Editing a minibinder against a Cellvibrionales protein

The target is a heavy metal-binding domain-containing protein from Cellvibrionales, possibly a single domain of it.

Target sequence: MPFITDAQFADRTILRTIGVVQGSTVRSKSLPAELSSDHVTLPGAELVTFTADLSEARSQAVDRMKIQAFIQGANAVVSTHFNTSMIDLGATEILVYGTAVIVASPTI

Starting binder, 78 residues: DDEEEVFIFEDPRDRRIIVARSLRWFLRENERKGNDDGGSITKLVRQFLKVVDRIDDDDEKLQVLIRILQILEEAAAA

A model of the two together, with the target as the first chain:
């Protein structure tokens, strides 16, 4: 059994390369005045909100990259990379980028 | 270090889910900030999403969702 479903790897032929696509999210992890904003419900809930916020930021960046890709007619993104940078005091950028391509359908 | 991920989105439903998820994130961010309380933008987007649910053509549904997201992102960037 060769590769099964490795989501990173596609044994499909690339028919066309469209170009580089990217998605990013900037999140402030420092203590903005509204971090304890109007909807802090529980002490443990605030800590969970921080963890979920970071996970959502990463997912949001990926979604933005995918949307950029299929708007341009791609059906796949290959060679993706993640970068997380501190861009200012308390601000974190999550960047993902890759190559938008059109891959062939599997043969019948 | 050479972690190269590949994303394949061959199923049109996956594309709609991704766009709808991005729209939901926009709505949550708008509510968290409280600037649009009872706000026209959030209510308008919810109304548009109900209309989009009734579109039969999957490609048209996706195009409408994408247009809504682009408009919202442009407004937030300004």
């Amino acid at each position: 059994m060769p590769f099964i479903t490795d989501a990173q790897f596609a044994d499909r032929t690339i028919l066309r390369t469209i170009g580089v696509v990217q998605g990013s999210t900037v999140r402030s992890k420092s203590l903005p005045a509204e971090l304890s904003s109007d909807h802090v419900t529980l002490p443990g809930a605030e800590l969970v909100t921080f963890t979920a916020d970071l996970s959502e930021a990463r997912s949001q960046a990926v979604d933005r990259m995918k949307i950029q890709a299929f708007i341009q007619g791609a059906n796949a993104v290959v060679s993706t990379h993640f970068n997380t940078s501190m861009i200012d005091l308390g601000a974190t950028e999550i960047l993902v980028y890759g190559t938008a391509v059109i891959v062939a359908s599997p043969t019948i | 270090d050479d972690e190269e991920e590949v994303f394949i989105f061959e199923d049109p439903r996956d594309r709609r889910i991704i766009v709808a998820r991005s729209l939901r994130w926009f709505l949550r961010e708008n509510e968290r900030k409280g600037n649009d309380d009872g706000g026209s933008i959030t209510k308008l987007v919810r109304q548009f999403l109900k209309v989009v649910d009734r579109i039969d053509d999957d490609d048209e549904k996706l195009q409408v969702l994408i247009r809504i997201l682009q408009i919202l992102e442009e407004a937030a960037a300004a």

The site spans a target helix, from E56 to I71, and a strand, N75 to V78, with nearby loops. The binder's opening loop runs along that strand, while its first and third helices meet the target helix. Every structure and binding effect here is computed, not measured.

Edited residues always belong to the binder. Each variant is built on and compared with the current lead, initially the starting binder.

Problem: Is the variant with R15->A and I66->R predicted to lose affinity? R15 touches target F70 and hydrogen-bonds to the target A74 backbone; I66 rests on target F70 and I71.

Solution: Yes, predicted affinity falls, and the lead stays. A15 still touches target F70 but loses the hydrogen bond. R66 keeps the old contacts and bonds to the target F70 backbone. The binder shifts, bringing more of its third helix onto target F70 while losing a backbone bond to target T80. Either edit could be responsible.

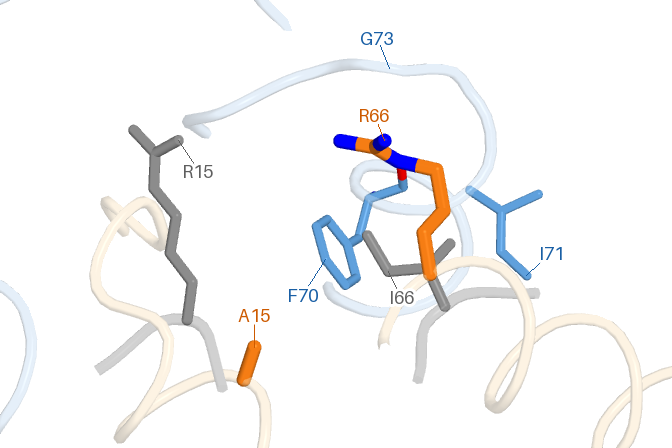
I66->R and R15->A near target F70, I71 and G73, with the old binder laid onto the new pose, old side chains gray, new ones orange and target residues blue. Only one of the repeated predictions is pictured each time, with dashes for its possible hydrogen bonds; the text goes by what most predictions agree on, which may be fewer bonds.

Problem: Can I order F9->W with L69->K without expecting weaker binding? Binder F9 sits among target K66, A69, F70 and N75 to V77; L69 touches target I67.

Solution: No, predicted binding drops sharply, and the lead stays. No reliable bound structure emerges. Tryptophan may be too bulky for that niche, or lysine may suit its greasy neighbor poorly.

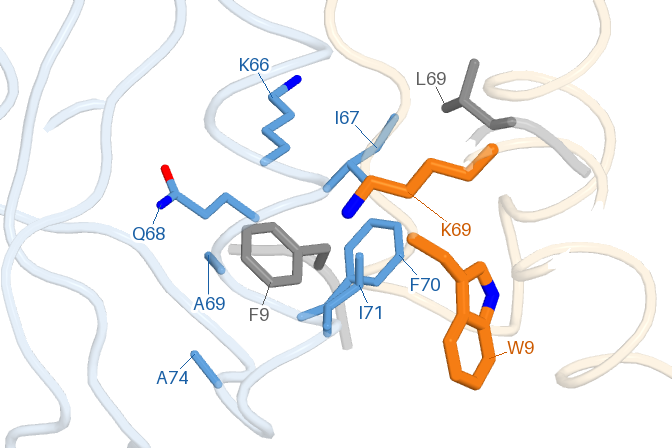
F9->W and L69->K, laid onto the earlier pose, near target K66, I67, A69 and F70.

Problem: With E5->G, S22->E, W25->R and F48->E, is the binder predicted to become less sticky? E5 bonds through its backbone to target T80, S22 grazes target D63 and I67, W25 lies on target E56 and Q60, and F48 has no lasting contact.

Solution: No, it is predicted to be stickier, and becomes the current lead. G5 adds a backbone bond to target S79, E22 forms a salt bridge with target R64, and R25 forms one with target D63. E48 stays clear. Matching charges along the target helix plausibly helps, though no edit is isolated.

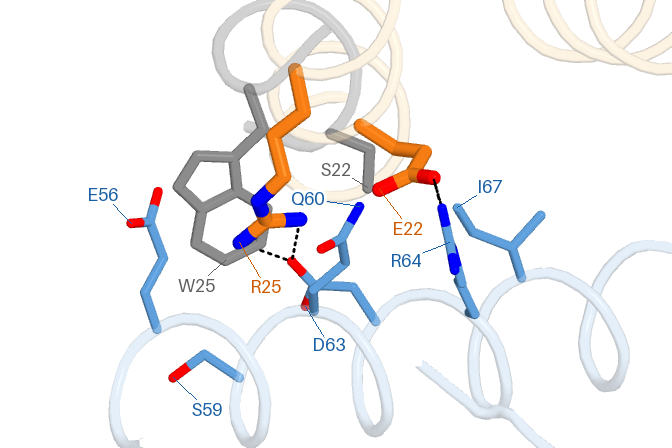
W25->R and S22->E near target E56, Q60, D63, R64 and I67.

Problem: Is the variant with I8->A, F9->D, E10->D and V19->A predicted to outperform the current lead? I8 brushes target N75 and A76, binder F9 fills its niche beside target F70, E10 touches target N75, and V19 meets target I67 and F70.

Solution: No, it underperforms badly in prediction and is dropped. No dependable pose is found. Putting aspartate in a largely nonpolar niche is a likely cause, and the smaller alanines may add to it.

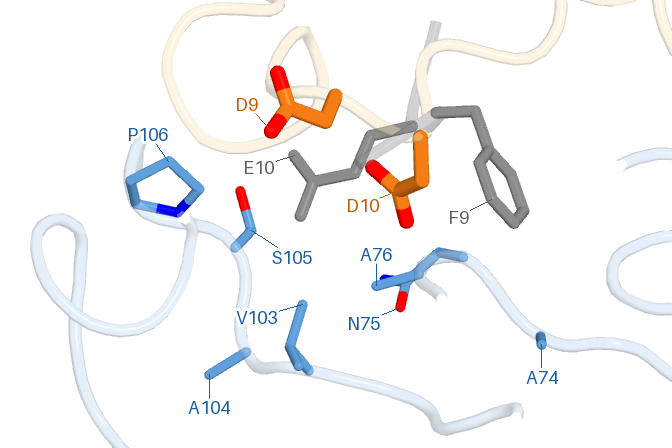
F9->D and E10->D, laid onto the earlier pose, near target A74, N75 and A76.

Problem: Would R15->Y with L69->D count as affinity-maturing in prediction? R15 leans on target F70, and L69 on target I67.

Solution: No, predicted affinity erodes greatly, and the lead stands. Y15 still meets target F70, and D69 moves to target I71, but binder V19 and I66 lose touch with target F70. A charge beside this hydrophobic patch may disturb it, although the tyrosine could also be at fault.

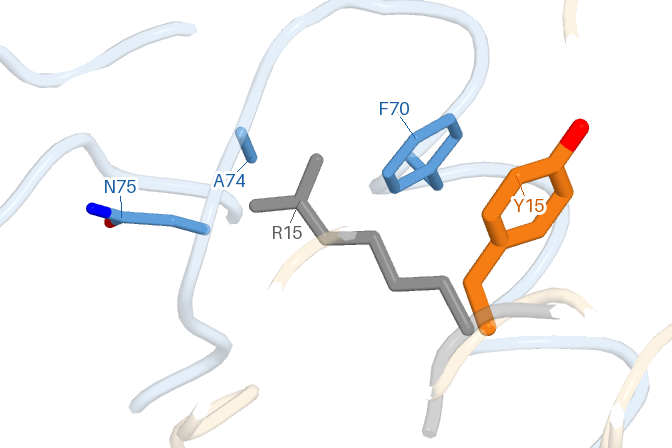
R15->Y near target F70, A74 and N75.

Problem: Is the variant with R15->P, I18->F, V19->L and Q70->I expected to lose affinity? R15 touches target F70, I18 target D63 and I67, and V19 target I67 and F70; binder Q70 skims target I71.

Solution: Yes, much predicted affinity is lost, so the edits are discarded. P15 stays on target F70 and F18 reaches it, while L19 leaves it and I70 makes no steady contact. Proline may strain the helix, and the larger side chains may crowd the interface.

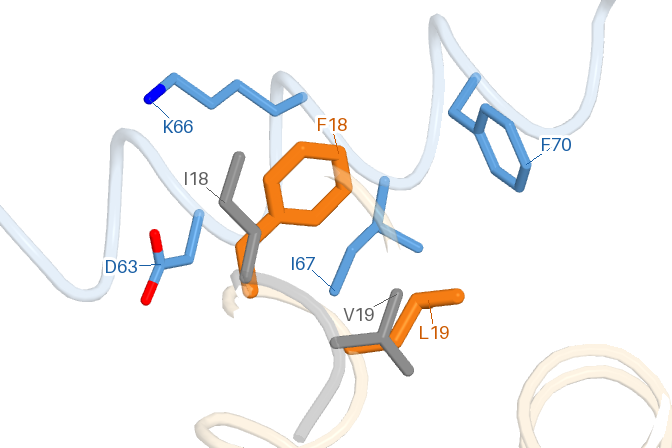
I18->F and V19->L near target D63, K66, I67 and F70.

Problem: Can I order E4->F with R28->N without expecting weaker binding? Neither old residue holds a steady target contact in the current lead.

Solution: Yes, predicted binding holds steady, and the lead is unchanged. Neither replacement engages the target, which probably explains the tolerance.

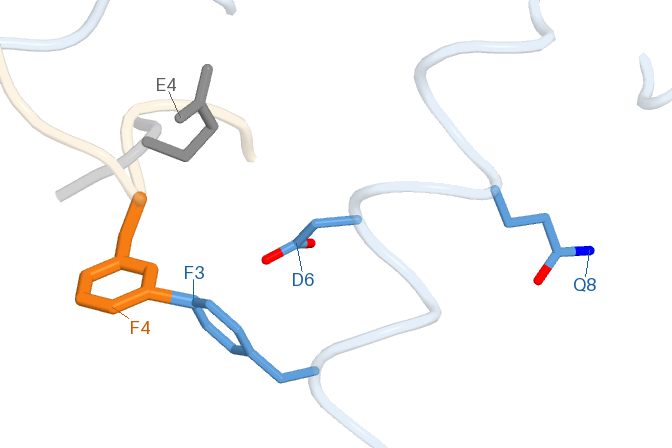
E4->F near target F3, D6 and Q8.

Problem: With D1->S and E10->D, is the binder predicted to become less sticky? D1 has no lasting contact, and E10 rests against target N75.

Solution: No, it is modelled as stickier and becomes the current lead. S1 stays free, while D10 forms a salt bridge with target R12 and a hydrogen bond with target N75. The shorter side chain may position its charge better, though D1->S could contribute too.

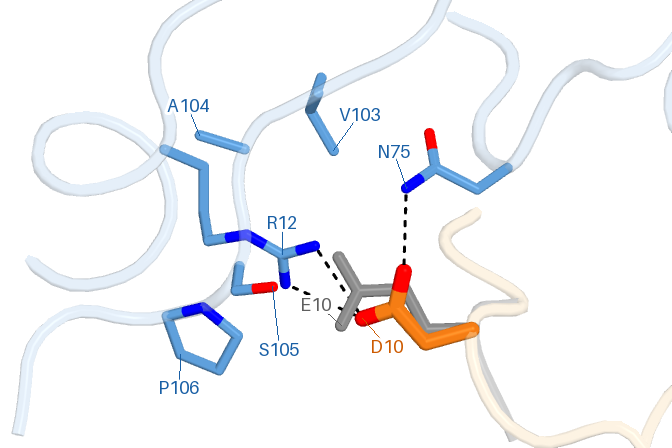
E10->D near target R12 and N75.

Problem: Is the variant with V6->N and L72->A predicted to outperform the current lead? V6 lies against target F9 and V78; L72 has no regular partner on the target.

Solution: No, they perform alike in prediction, and the lead stays. N6 keeps those contacts and hydrogen-bonds to the target S79 backbone; A72 remains clear. The new bond may merely repay the cost of taking a polar group out of water.

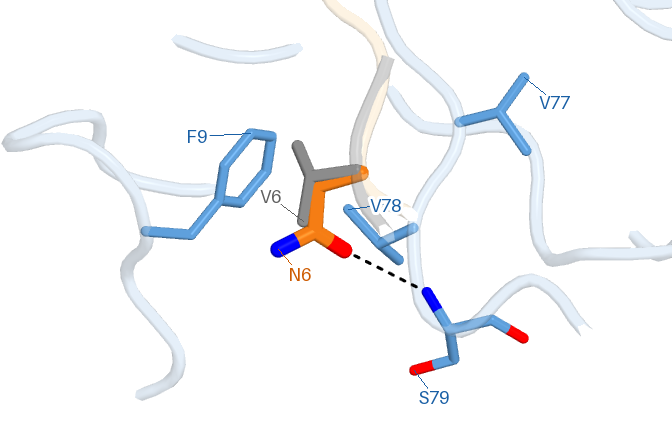
V6->N near target F9, V78 and S79.

Problem: Would I18->H with R25->L count as affinity-maturing in prediction? I18 lies across target D63, K66 and I67. R25 touches target Q60 and, in the current lead, pairs with target E56 and D63.

Solution: No, predicted affinity erodes steeply, and the lead stands. The complex cannot be placed with confidence. Histidine may fit poorly where isoleucine covered target I67, and leucine cannot form salt bridges, but these effects are not separated.

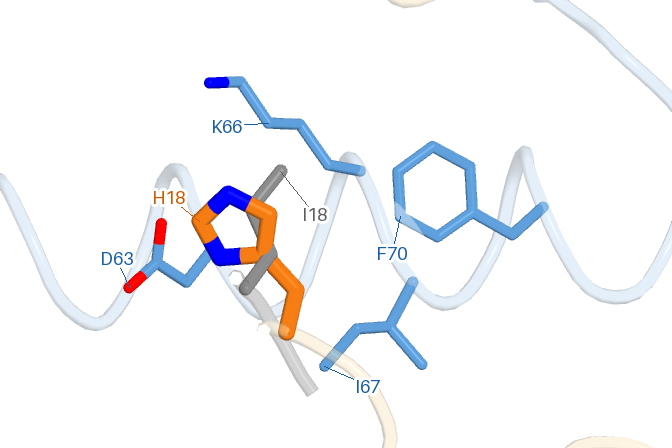
I18->H near target D63, K66, I67 and F70.

Problem: Is the variant with D10->Y, I18->K, R25->Q and L62->I predicted to lose affinity? D10 engages target R12 and N75, I18 target D63, K66 and I67, R25 target E56, Q60 and D63, and L62 target F70.

Solution: Yes, the predicted loss is large, and nothing is kept. There is no trustworthy pose. The edits remove charges that paired with the target and put lysine near target K66, so several causes are plausible.

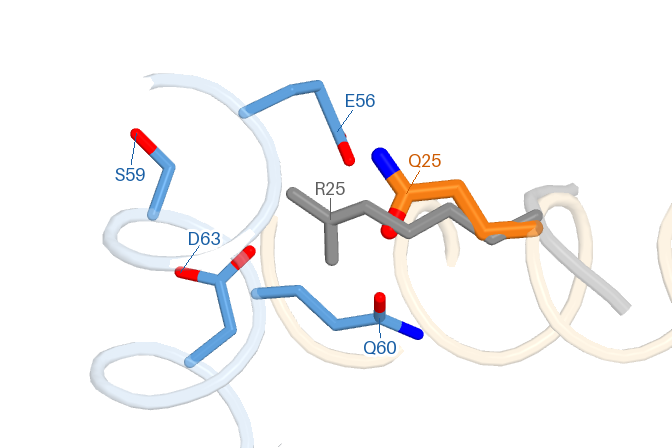
R25->Q, laid onto the earlier pose, near target E56, Q60 and D63.

Problem: Can I order F7->Y with F9->L without expecting weaker binding? F7 nestles among target V62, M65, K66 and T80, and binder F9 beside target A69 and F70. Their backbones bond to target V77 and N75, respectively.

Solution: Yes, predicted binding holds, and the lead stays. Y7 preserves the old contacts. L9 touches only target K66 and N75 but keeps its backbone bond, and binder R15 regains its bond to target A74. A smaller hydrophobic residue seems tolerable at position 9, perhaps because the strand pairing survives.

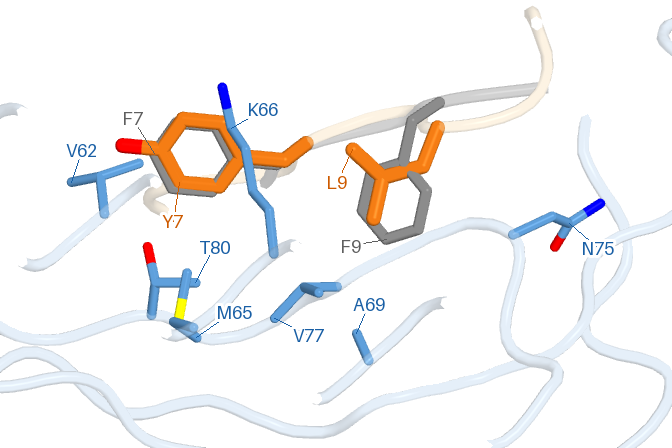
F7->Y and F9->L near target V62, M65, K66, A69 and N75.

Problem: With L23->I and I66->L, is the binder predicted to become less sticky? L23 has no steady target contact; I66 sits on target F70 and I71.

Solution: No, it is predicted to be stickier and becomes the current lead. L66 touches the same residues and I23 stays off the target, so the contacts do not explain the gain. Leucine may fit more snugly or favor the helix.

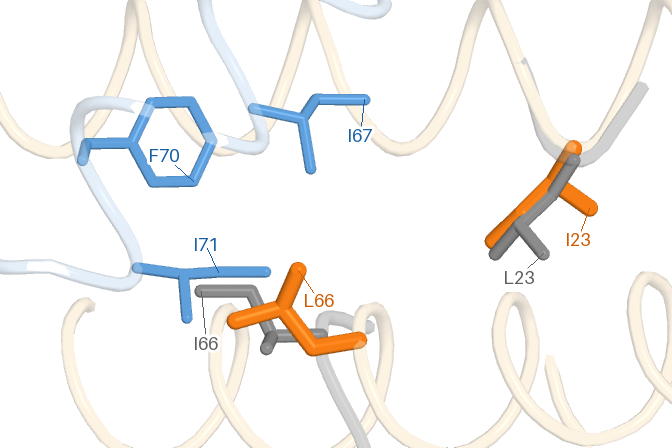
I66->L and L23->I, with target I67, F70 and I71.

Problem: Is the variant with V6->N and P12->L predicted to outperform the current lead? V6 touches target F9 and V78, while P12 makes no sustained contact.

Solution: No, the predictions are similar, and the lead stays. N6 again bonds to the target S79 backbone, now losing target F9. L12 stays clear, and binder D2 pairs with target K66. These gains and losses may cancel.

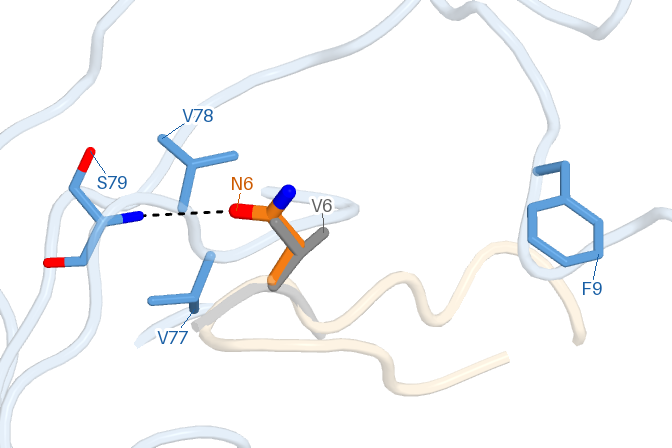
V6->N near target F9, V78 and S79.

Problem: Would I8->L with R28->H count as affinity-maturing in prediction? I8 only grazes target F9, A10, R12, N75 and A76; R28 has no steady partner.

Solution: No, predicted affinity stays flat, and the lead is retained. L8 settles against target F9 and H28 remains free. Both positions appear peripheral.

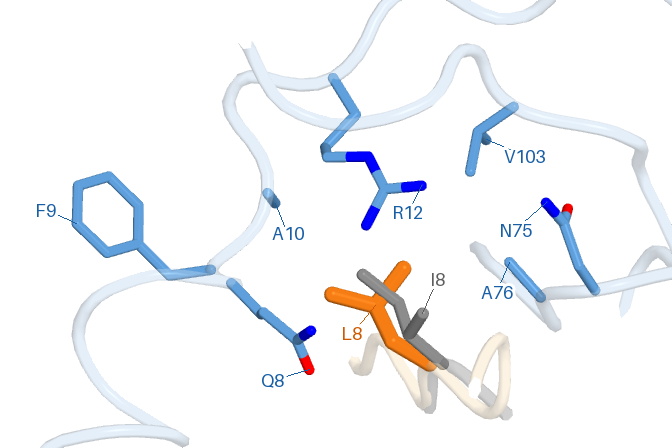
I8->L near target F9, A10, R12, N75 and A76.

Problem: Is the variant with G5->Y and R25->Y expected to lose affinity? G5 bonds through its backbone to target S79 and T80; R25 pairs with target E56 and D63 and touches target Q60.

Solution: No, predicted affinity is preserved, and the lead stays. Y5 loses the bond to target S79 but reaches target F82. Y25 keeps only target Q60, and binder E22 and L69 leave target I67. Either the new packing compensates, or the salt bridges of R25 are dispensable. The latter would point toward position 18 in the earlier losses involving both.

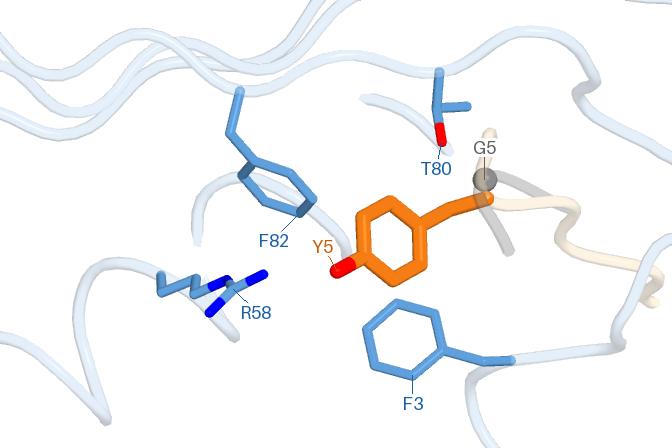
G5->Y near target F3, R58, T80 and F82.

Problem: Can I order F7->Y with R28->Y without expecting weaker binding? F7 contacts target V62, M65, K66, V77 and T80; R28 has no lasting contact.

Solution: Yes, predicted binding is about the same, and the lead stands. Y7 again reproduces the old contacts, suggesting that the ring matters and the hydroxyl is tolerated. Y28 just brushes target E34.

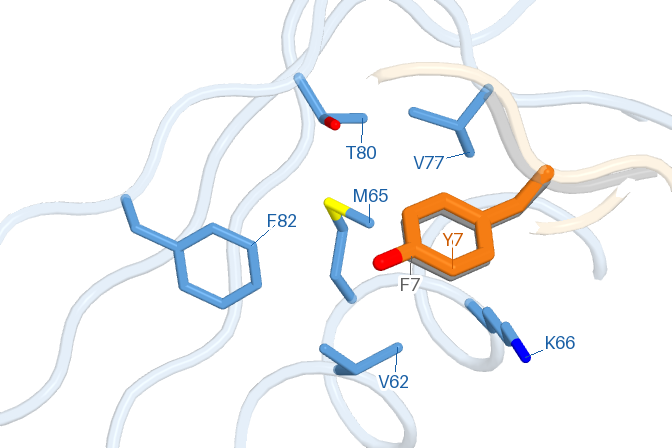
F7->Y near target V62, M65, K66, V77 and T80.

The best design carries D1->S, E5->G, E10->D, S22->E, L23->I, W25->R, F48->E and I66->L. It is predicted to bind far better than the starting binder, with a confidently modelled interface.

Final sequence: SDEEGVFIFDDPRDRRIIVAREIRRFLRENERKGNDDGGSITKLVRQELKVVDRIDDDDEKLQVLLRILQILEEAAAA

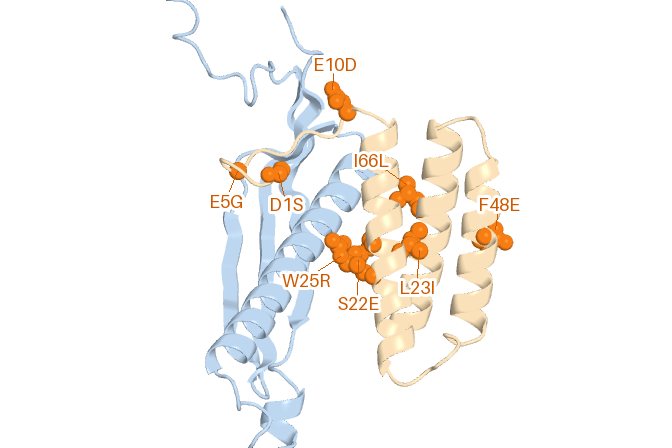
The final complex, with the target pale blue, the binder pale orange and side chains that differ from the start as orange spheres.

The predictions favor a binder whose positions 5, 7 and 9 pair through the backbone with the target stretch from N75 to T80. Position 7 suits an aromatic ring, phenylalanine or tyrosine, and position 9 suits phenylalanine or leucine. The target's I67, F70 and I71 patch favors aliphatic cover from binder I18, V19, L62, L66 and L69, with R15 alongside.

Around that core, the predictions favor complementary charges: binder D10 for target R12, E22 for target R64, and R21 and R25 for target D63, with R25 also reaching target E56, though tyrosine there was tolerated. Binder positions 4, 6, 8 and 28 accepted the changes tried without predicted benefit.

The changes to avoid are tryptophan or aspartate at binder position 9, aromatic or charged replacements at 18, charges at 66 or 69, and replacing R15. Each came with other edits, so these warnings remain inferences from the predictions.